A nanobody against a Cyclobacteriaceae ATP-dependent zinc protease

The starting design was a nanobody that sat against a patch of strands and loops on its target, an ATP-dependent zinc protease from Cyclobacteriaceae (possibly one domain of it).

Target sequence: MKIIGRKERIHLPDWGVKNIIAKVDTGAYTSSIHCSHIAVDDGGVLHFVVLDPSHKQYKNTVQQTSTYEVKKVTSSSGQSEMRYKVKTRVVIFEEEIEAEFTLTNRSEMKYPILLGRKLLKGRFLVDVSKMYLAKKSKRTAL

Starting nanobody: QVQLVETGGGLVQPGGSLRLSCTASGFTISDNFMTWYRQAPGKQRELVAVITDSGSATNYTDSVRGRFTISRDNTKNMVYLQMNSLKPEDTAVYYCNVLSRRSWGQGTQVTVSS

The two are predicted to dock like this:
């Protein structure tokens, strides 16, 4: 089982996002990602924009999927909202993982990607004293 | 009364260009994703282009990517579709809509023919 730091660099190839910092959040079950725009069309297709222009990795492309789950969540103010959960491929430690992400629209988040326990369970041990362990060592031939 | 009125269609030769306009009344478009759809005779209506409420992101169906450009002017309450390098398969009635809305205007006919 690999050691993961409190923050790691990942890729999200299905969405064209490369080398972005994700924060490990053991307080969350499901991973989350900031999306600046989220809407469902008349045919039930989900449209969303990953990240926003403040992020270097932002693409100005509306993503679409008909395959998603809807999850009811309660905000800190007690208000309920509907959030969408989608699957995408995550590349970390040069390994590809299919992971689920709850889409959130929170522009003030310092780290737009949180990795939750569902992704971590059975794959990683968390060392909160470390970060960026997923980078290749200088001796990449090994 | 909520209305979306499409204009700018017409008859054009293959390789030609048209600019479609969509004027919204009875509401403001500024909080909504806006779309262009098209419907060819005997076919289902298909999504052509989508643009976010701010205009910061777009997407297109594969058959028009690189040829069509959706844009919006929230201050004028208008959406546009610039159509370049038109092909006979682009012949259809074109509709503007709010992404989640289920009612449709009259549309505007685009015919690409020699």
């Amino acid at each position: 089982m690999k050691i993961i730091g409190r923050k790691e660099r990942i890729h999200l190839p299905d969405w064209g996002v490369k080398n972005i910092i994700a924060k490990v959040d053991t307080g969350a079950y499901t991973s989350s990602i900031h999306c600046s725009h989220i809407a469902v069309d008349d045919g039930g297709v989900l449209h969303f924009v990953v990240l926003d222009p403040s992020h270097k990795q932002y693409k100005n492309t509306v993503q679409q999927t008909s395959t998603y789950e809807v999850k009811k969540v309660t905000s800190s103010s007690g208000q309920s909202e509907m959030r969408y959960k989608v699957k995408t491929r995550v590349v970390i430690f040069e390994e590809e993982i299919e992971a689920e992400f709850t889409l959130t629209n929170r522009s003030e988040m310092k780290y737009p990607i949180l990795l939750g326990r569902k992704l971590l369970k059975g794959r990683f041990l968390v060392d909160v004293s470390k970060m960026y362990l997923a980078k290749k060592s200088k001796r990449t031939a090994l | 009364q909520v209305q979306l009125v499409e204009t700018g269609g017409g008859l054009v030769q293959p390789g030609g260009s048209l600019r479609l306009s969509c004027t919204a009344s009875g509401f403001t478009i500024s909080d909504n994703f806006m779309t262009w759809y098209r419907q060819a005779p005997g076919k289902q209506r298909e999504l052509v282009a989508v643009i976010t409420d701010s205009g910061s992101a777009t997407n297109y169906t594969d058959s028009v990517r690189g040829r069509f450009t959706i844009s919006r002017d929230n201050t004028k309450n208008m959406v546009y579709l610039q159509m370049n390098s038109l092909k006979p398969e682009d012949t259809a009635v074109y509709y503007c809509n709010v992404l989640s809305r289920r009612s449709w205007g009259q549309g505007t006919q685009v015919t690409v023919s020699s």

Residues are numbered sequentially along each chain, not by an antibody scheme. The binder's CDR2 made most of the contacts, running alongside target N60 to V62 and hydrogen bonding to target H37 and Y58. From CDR1, F33 lay against target H37, A39 and H47, while L99 and R102 of CDR3 reached the stretch from target A39 to D42.

All structures and effects on binding here were computational predictions, not measurements. Each design added one mutation to the template, meaning the best design up to that point.

The first mutation, T58->F in CDR2, was predicted to be neutral for binding. Binder position 58 held target N60 and V62 through backbone-to-backbone hydrogen bonds, which phenylalanine made just as threonine had, so the side chain probably mattered little. Binder S56 lost its hydrogen bond to target H37 at no evident cost. The template stayed as it was.

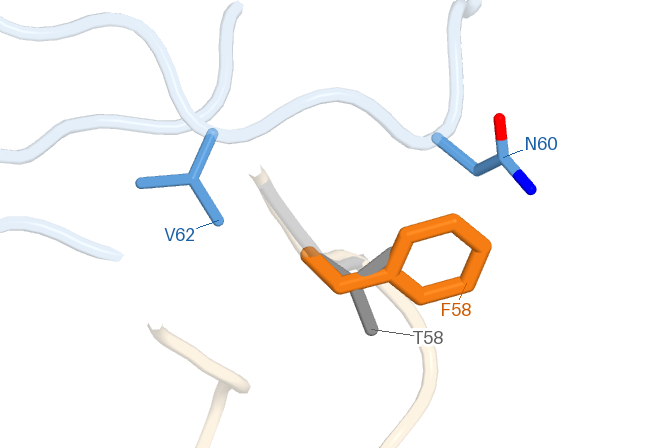
T58->F beside target N60 and V62, with the old side chain gray, the new one orange and target residues blue. The close-ups each come from a single predicted structure, whose polar contacts are dashed; the text goes by what most predictions agree on, which may be fewer bonds.

Against the template, A57->H was predicted to make a far poorer binder. The CDR2 alanine had nestled against target V49, N60 and T61, whereas the histidine design could not be placed reliably. A space that suited a methyl group probably had no room for a ring.

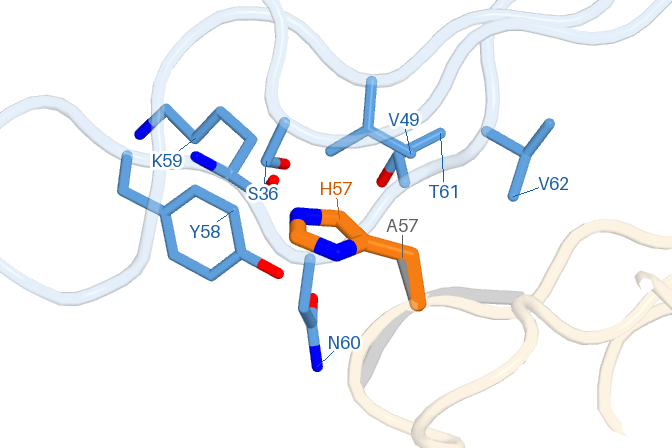
A57->H laid onto the earlier design's pose, near target V49, N60, T61 and V62.

With T52->W, the template was expected to remain the better binder. Tryptophan still touched target H37, as the CDR2 threonine had, but the nanobody shifted. Binder D53 and S56 lost their hydrogen bonds to H37, and S56 also lost its backbone bond to target Y58. The bulky indole seemingly pushed its neighbours away from their partners.

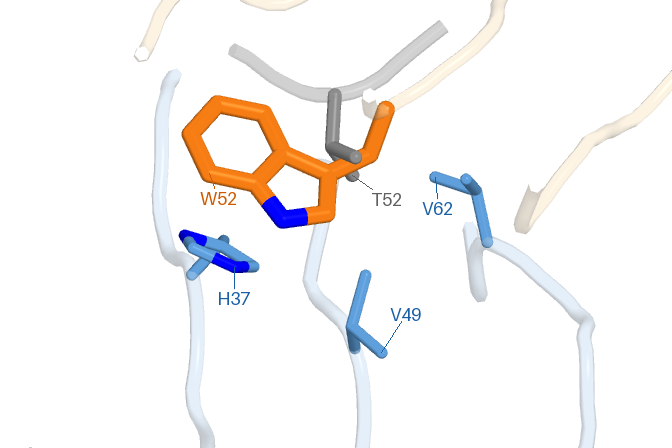
T52->W with target H37, V49 and V62.

In CDR1, F33->Q had a strongly unfavorable predicted effect. Phenylalanine had covered target H37, A39 and H47, and with glutamine no dependable pose emerged. A flexible amide was presumably a poor substitute for a flat, nonpolar face against two histidines and an alanine.

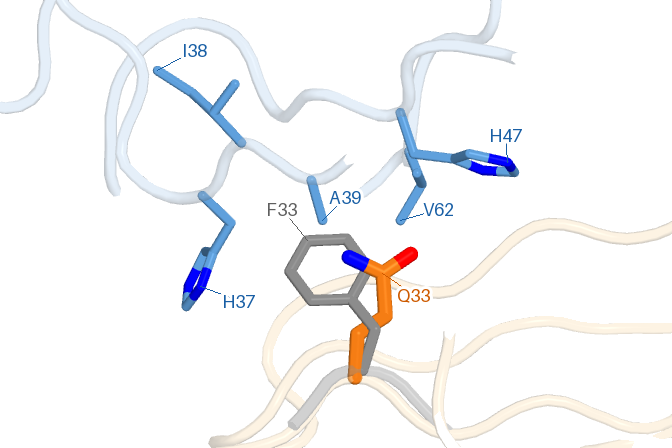
F33->Q laid onto the earlier design's pose, near target H37, A39 and H47.

At the same position, F33->T was predicted to leave a much weaker binder, again without a settled pose. Threonine was probably too short to span those three target residues. Together, the two designs suggested that the patch needed a large hydrophobic side chain, and F33 stayed.

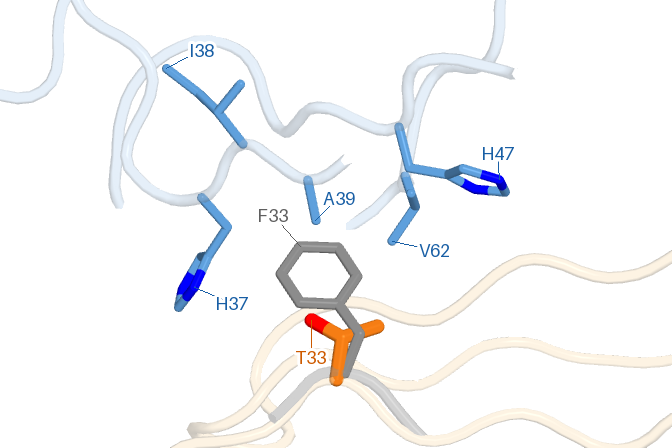
F33->T laid onto the earlier design's pose, near target H37, A39 and H47.

The S56->I design roughly matched the template in predicted binding and was not kept. Isoleucine gave up the CDR2 serine's hydrogen bond to target H37, retained the backbone bond to target Y58, and lay against H37, P53 and Y58. The added nonpolar contact may have offset the lost polar one.

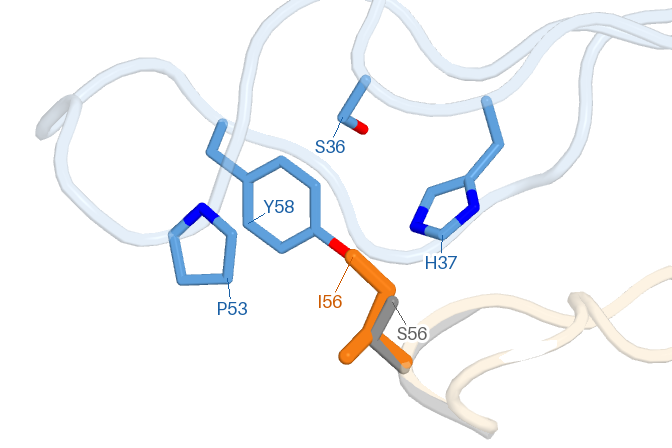
S56->I with target H37, P53 and Y58.

In CDR3, L99->S was computed to be very unfavorable for binding. Leucine had rested against target A39, D41 and H47, and the serine design found no convincing placement. Since L99 shared two partners with binder F33, the pair likely formed one hydrophobic surface that a small hydroxyl side chain could not complete.

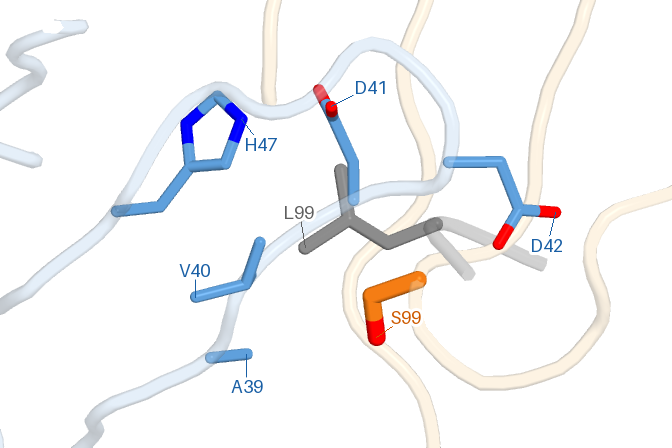
L99->S with target A39, D41 and H47.

Back in CDR2, T52->V was predicted to give a better binder, and it became the template. Valine touched target H37 as threonine had, while binder S56 lost its bond to H37 and binder A57 its contact with target T61. These changes did not explain the gain. Valine has nearly threonine's shape with a methyl in place of the hydroxyl, so the site may have preferred a nonpolar group, provided it was much smaller than tryptophan.

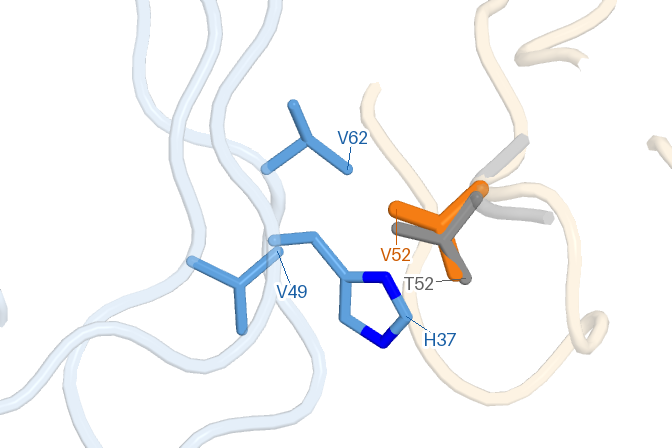
T52->V with target H37, V49 and V62.

Next door, D53->E was expected to outperform this new template, and it too was carried forward. Both acids hydrogen bonded to target H37. Glutamate's extra methylene may have let the carboxylate meet the histidine at a more comfortable distance or angle, though the contacts alone did not establish that.

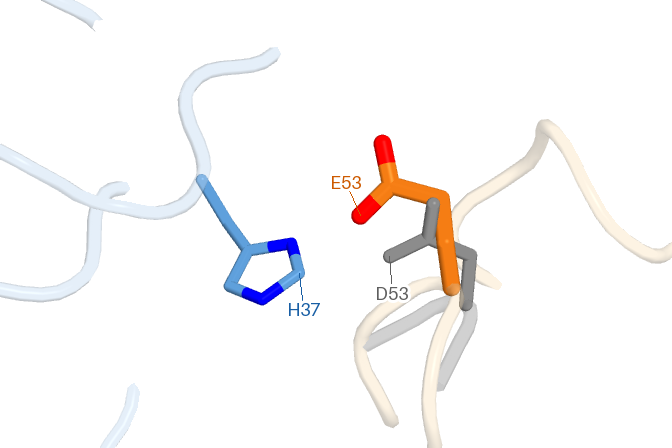
D53->E with target H37.

The predicted effect of N59->Y in CDR2 was strongly unfavorable. Asparagine had touched target V62 and hydrogen bonded to its backbone. Tyrosine instead met target I38 and A39 in a shifted pose. Three other contacts disappeared: binder V50 with V62, binder L99 with A39, and one that binder F33 had by then formed with I38. The disturbance thus reached all three CDRs.

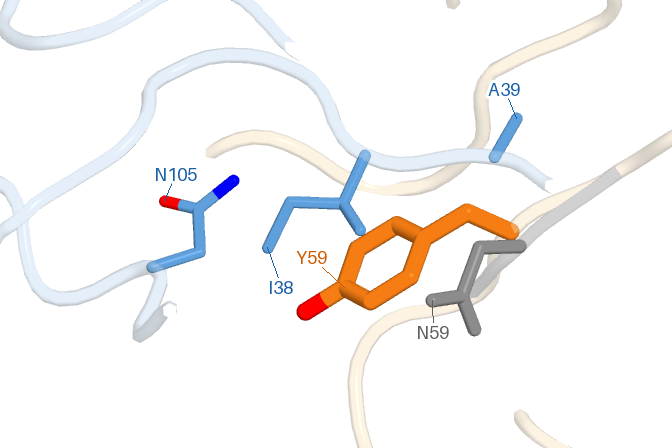
N59->Y with the old binder laid onto the new pose, near target I38, A39 and N105.

A57->I was predicted to leave the nanobody binding far less well than the template. Alanine's fit against target V49 and N60 gave way to an uncertain pose. Because both a polar ring and a branched hydrocarbon had fared badly here, size seemed the likelier obstacle than polarity.

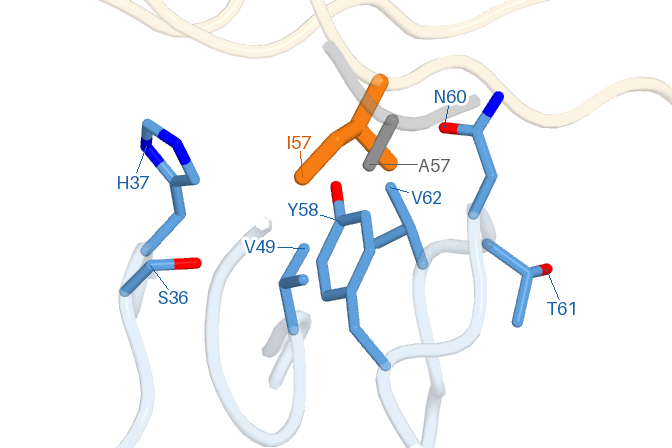
A57->I with target V49, N60, T61 and V62.

With S100->I in CDR3, the template remained by far the better predicted binder. Serine had only grazed target V40, D41 and D42. Isoleucine made no lasting target contact, the pose moved, and binder F33 lost touch with target I38. A branched side chain may have altered the loop beside L99, but the contacts left the cause unclear.

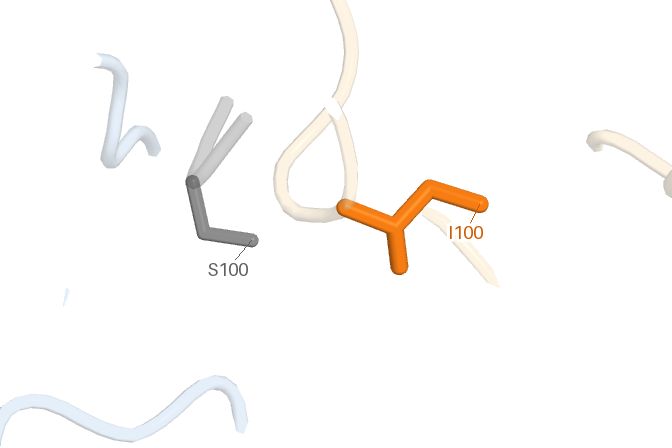
S100->I with the old binder laid onto the new pose and no target residue close enough to draw.

N59->F came out about neutral for predicted binding and was not adopted. Phenylalanine exchanged asparagine's hold on target V62 for contact with target Q64, and binder V50 also lost V62. Neither the missing hydrogen bond nor an aromatic ring alone could therefore account for the tyrosine result, which pointed to the extra hydroxyl as the difficulty.

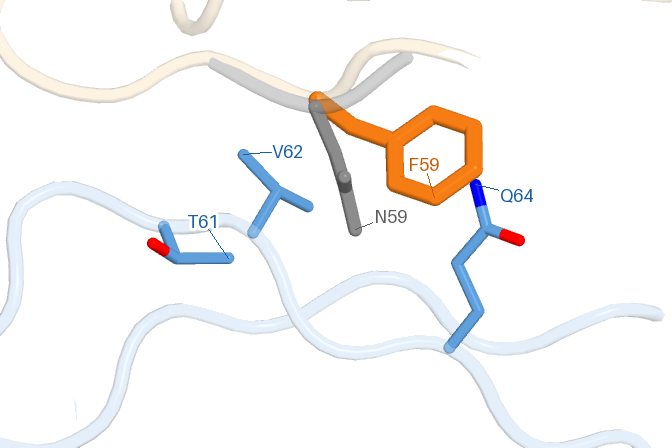
N59->F with target T61, V62 and Q64.

S56->D was predicted to improve on the template and replaced it, joining V52 and E53. Serine had by then held target Y58 only through a backbone hydrogen bond. Aspartate also hydrogen bonded to Y58, and binder S54 gained a bond to target H37. The carboxylate, a good acceptor, may have settled the tip of CDR2 in a way that brought S54 to the histidine.

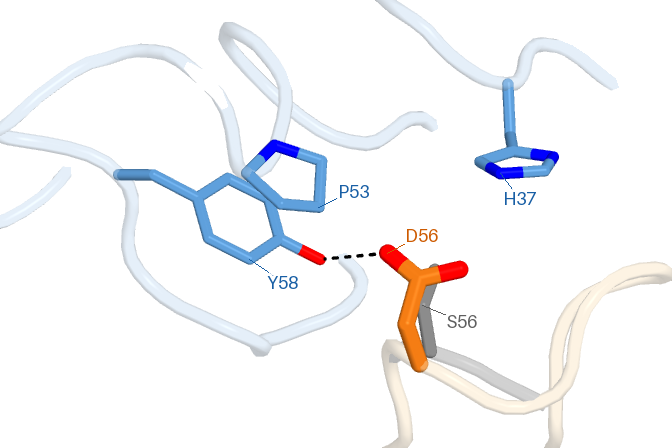
S56->D with target H37, P53 and Y58.

The N32->Y design was expected to bind about as well as the template, which was retained. Neither side chain at this CDR1 position made a consistent target contact, so the added ring apparently had nothing to engage, despite sitting next to F33.

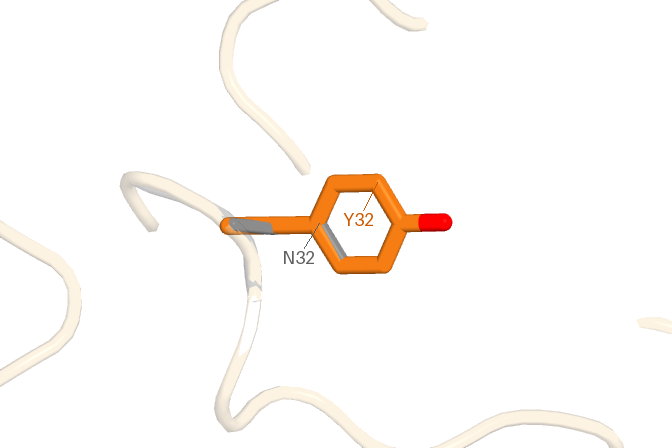
N32->Y, with no target residue close enough to draw.

S100->G was likewise predicted to be neutral and was not kept. Glycine brushed target V40, D41 and D42 as lightly as serine had. Read alongside isoleucine, this suggested that the CDR3 position needed to stay small but gained little from its hydroxyl.

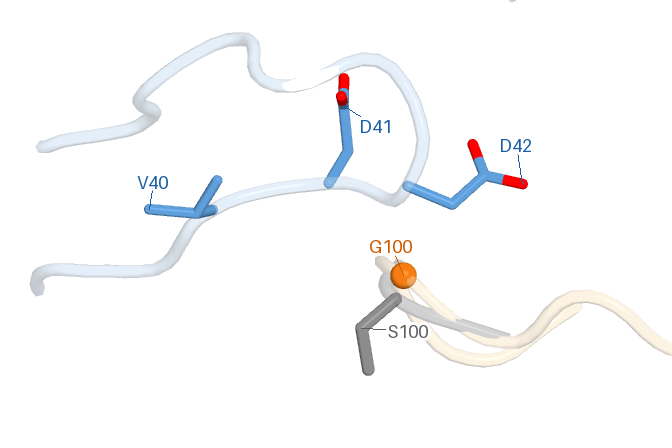
S100->G with target V40, D41 and D42.

The best design overall was T52->V/D53->E/S56->D, with all three mutations in CDR2. It had a confidently modelled interface and was predicted to bind far better than the starting nanobody.

Final nanobody: QVQLVETGGGLVQPGGSLRLSCTASGFTISDNFMTWYRQAPGKQRELVAVIVESGDATNYTDSVRGRFTISRDNTKNMVYLQMNSLKPEDTAVYYCNVLSRRSWGQGTQVTVSS

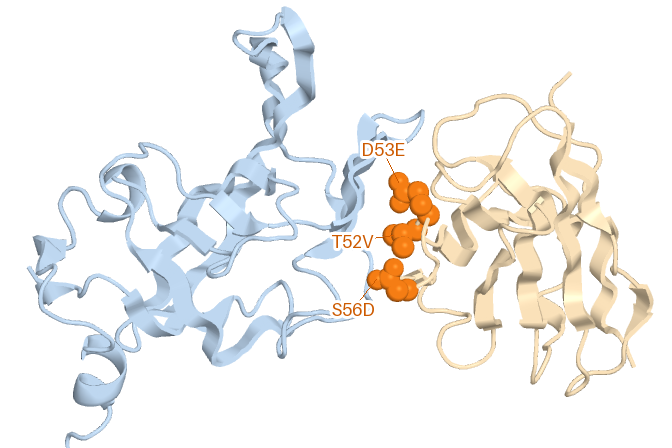
The whole final complex, with the target pale blue, the binder pale orange and the side chains that differ from the start as orange spheres.

For this target, the predictions favored a hydrophobic core of binder F33 and L99 over target A39 and H47, with CDR2 gathered around target H37. There they preferred a compact, nonpolar valine at binder position 52, glutamate at 53 to hydrogen bond with H37 alongside S54, and aspartate at 56 to bond with target Y58. Binder position 58 contributed through its backbone, pairing with target N60 and V62, while binder V50 and N59 met V62 and R102 held target D42.

The predictions disfavored smaller polar replacements for F33 or L99, larger residues in place of A57, tryptophan at 52, tyrosine at 59 and isoleucine at 100. Added bulk was at best neutral unless it was as modest as the steps to E53 and D56, so the favored approach was to preserve the core and refine the fit around target H37 and Y58.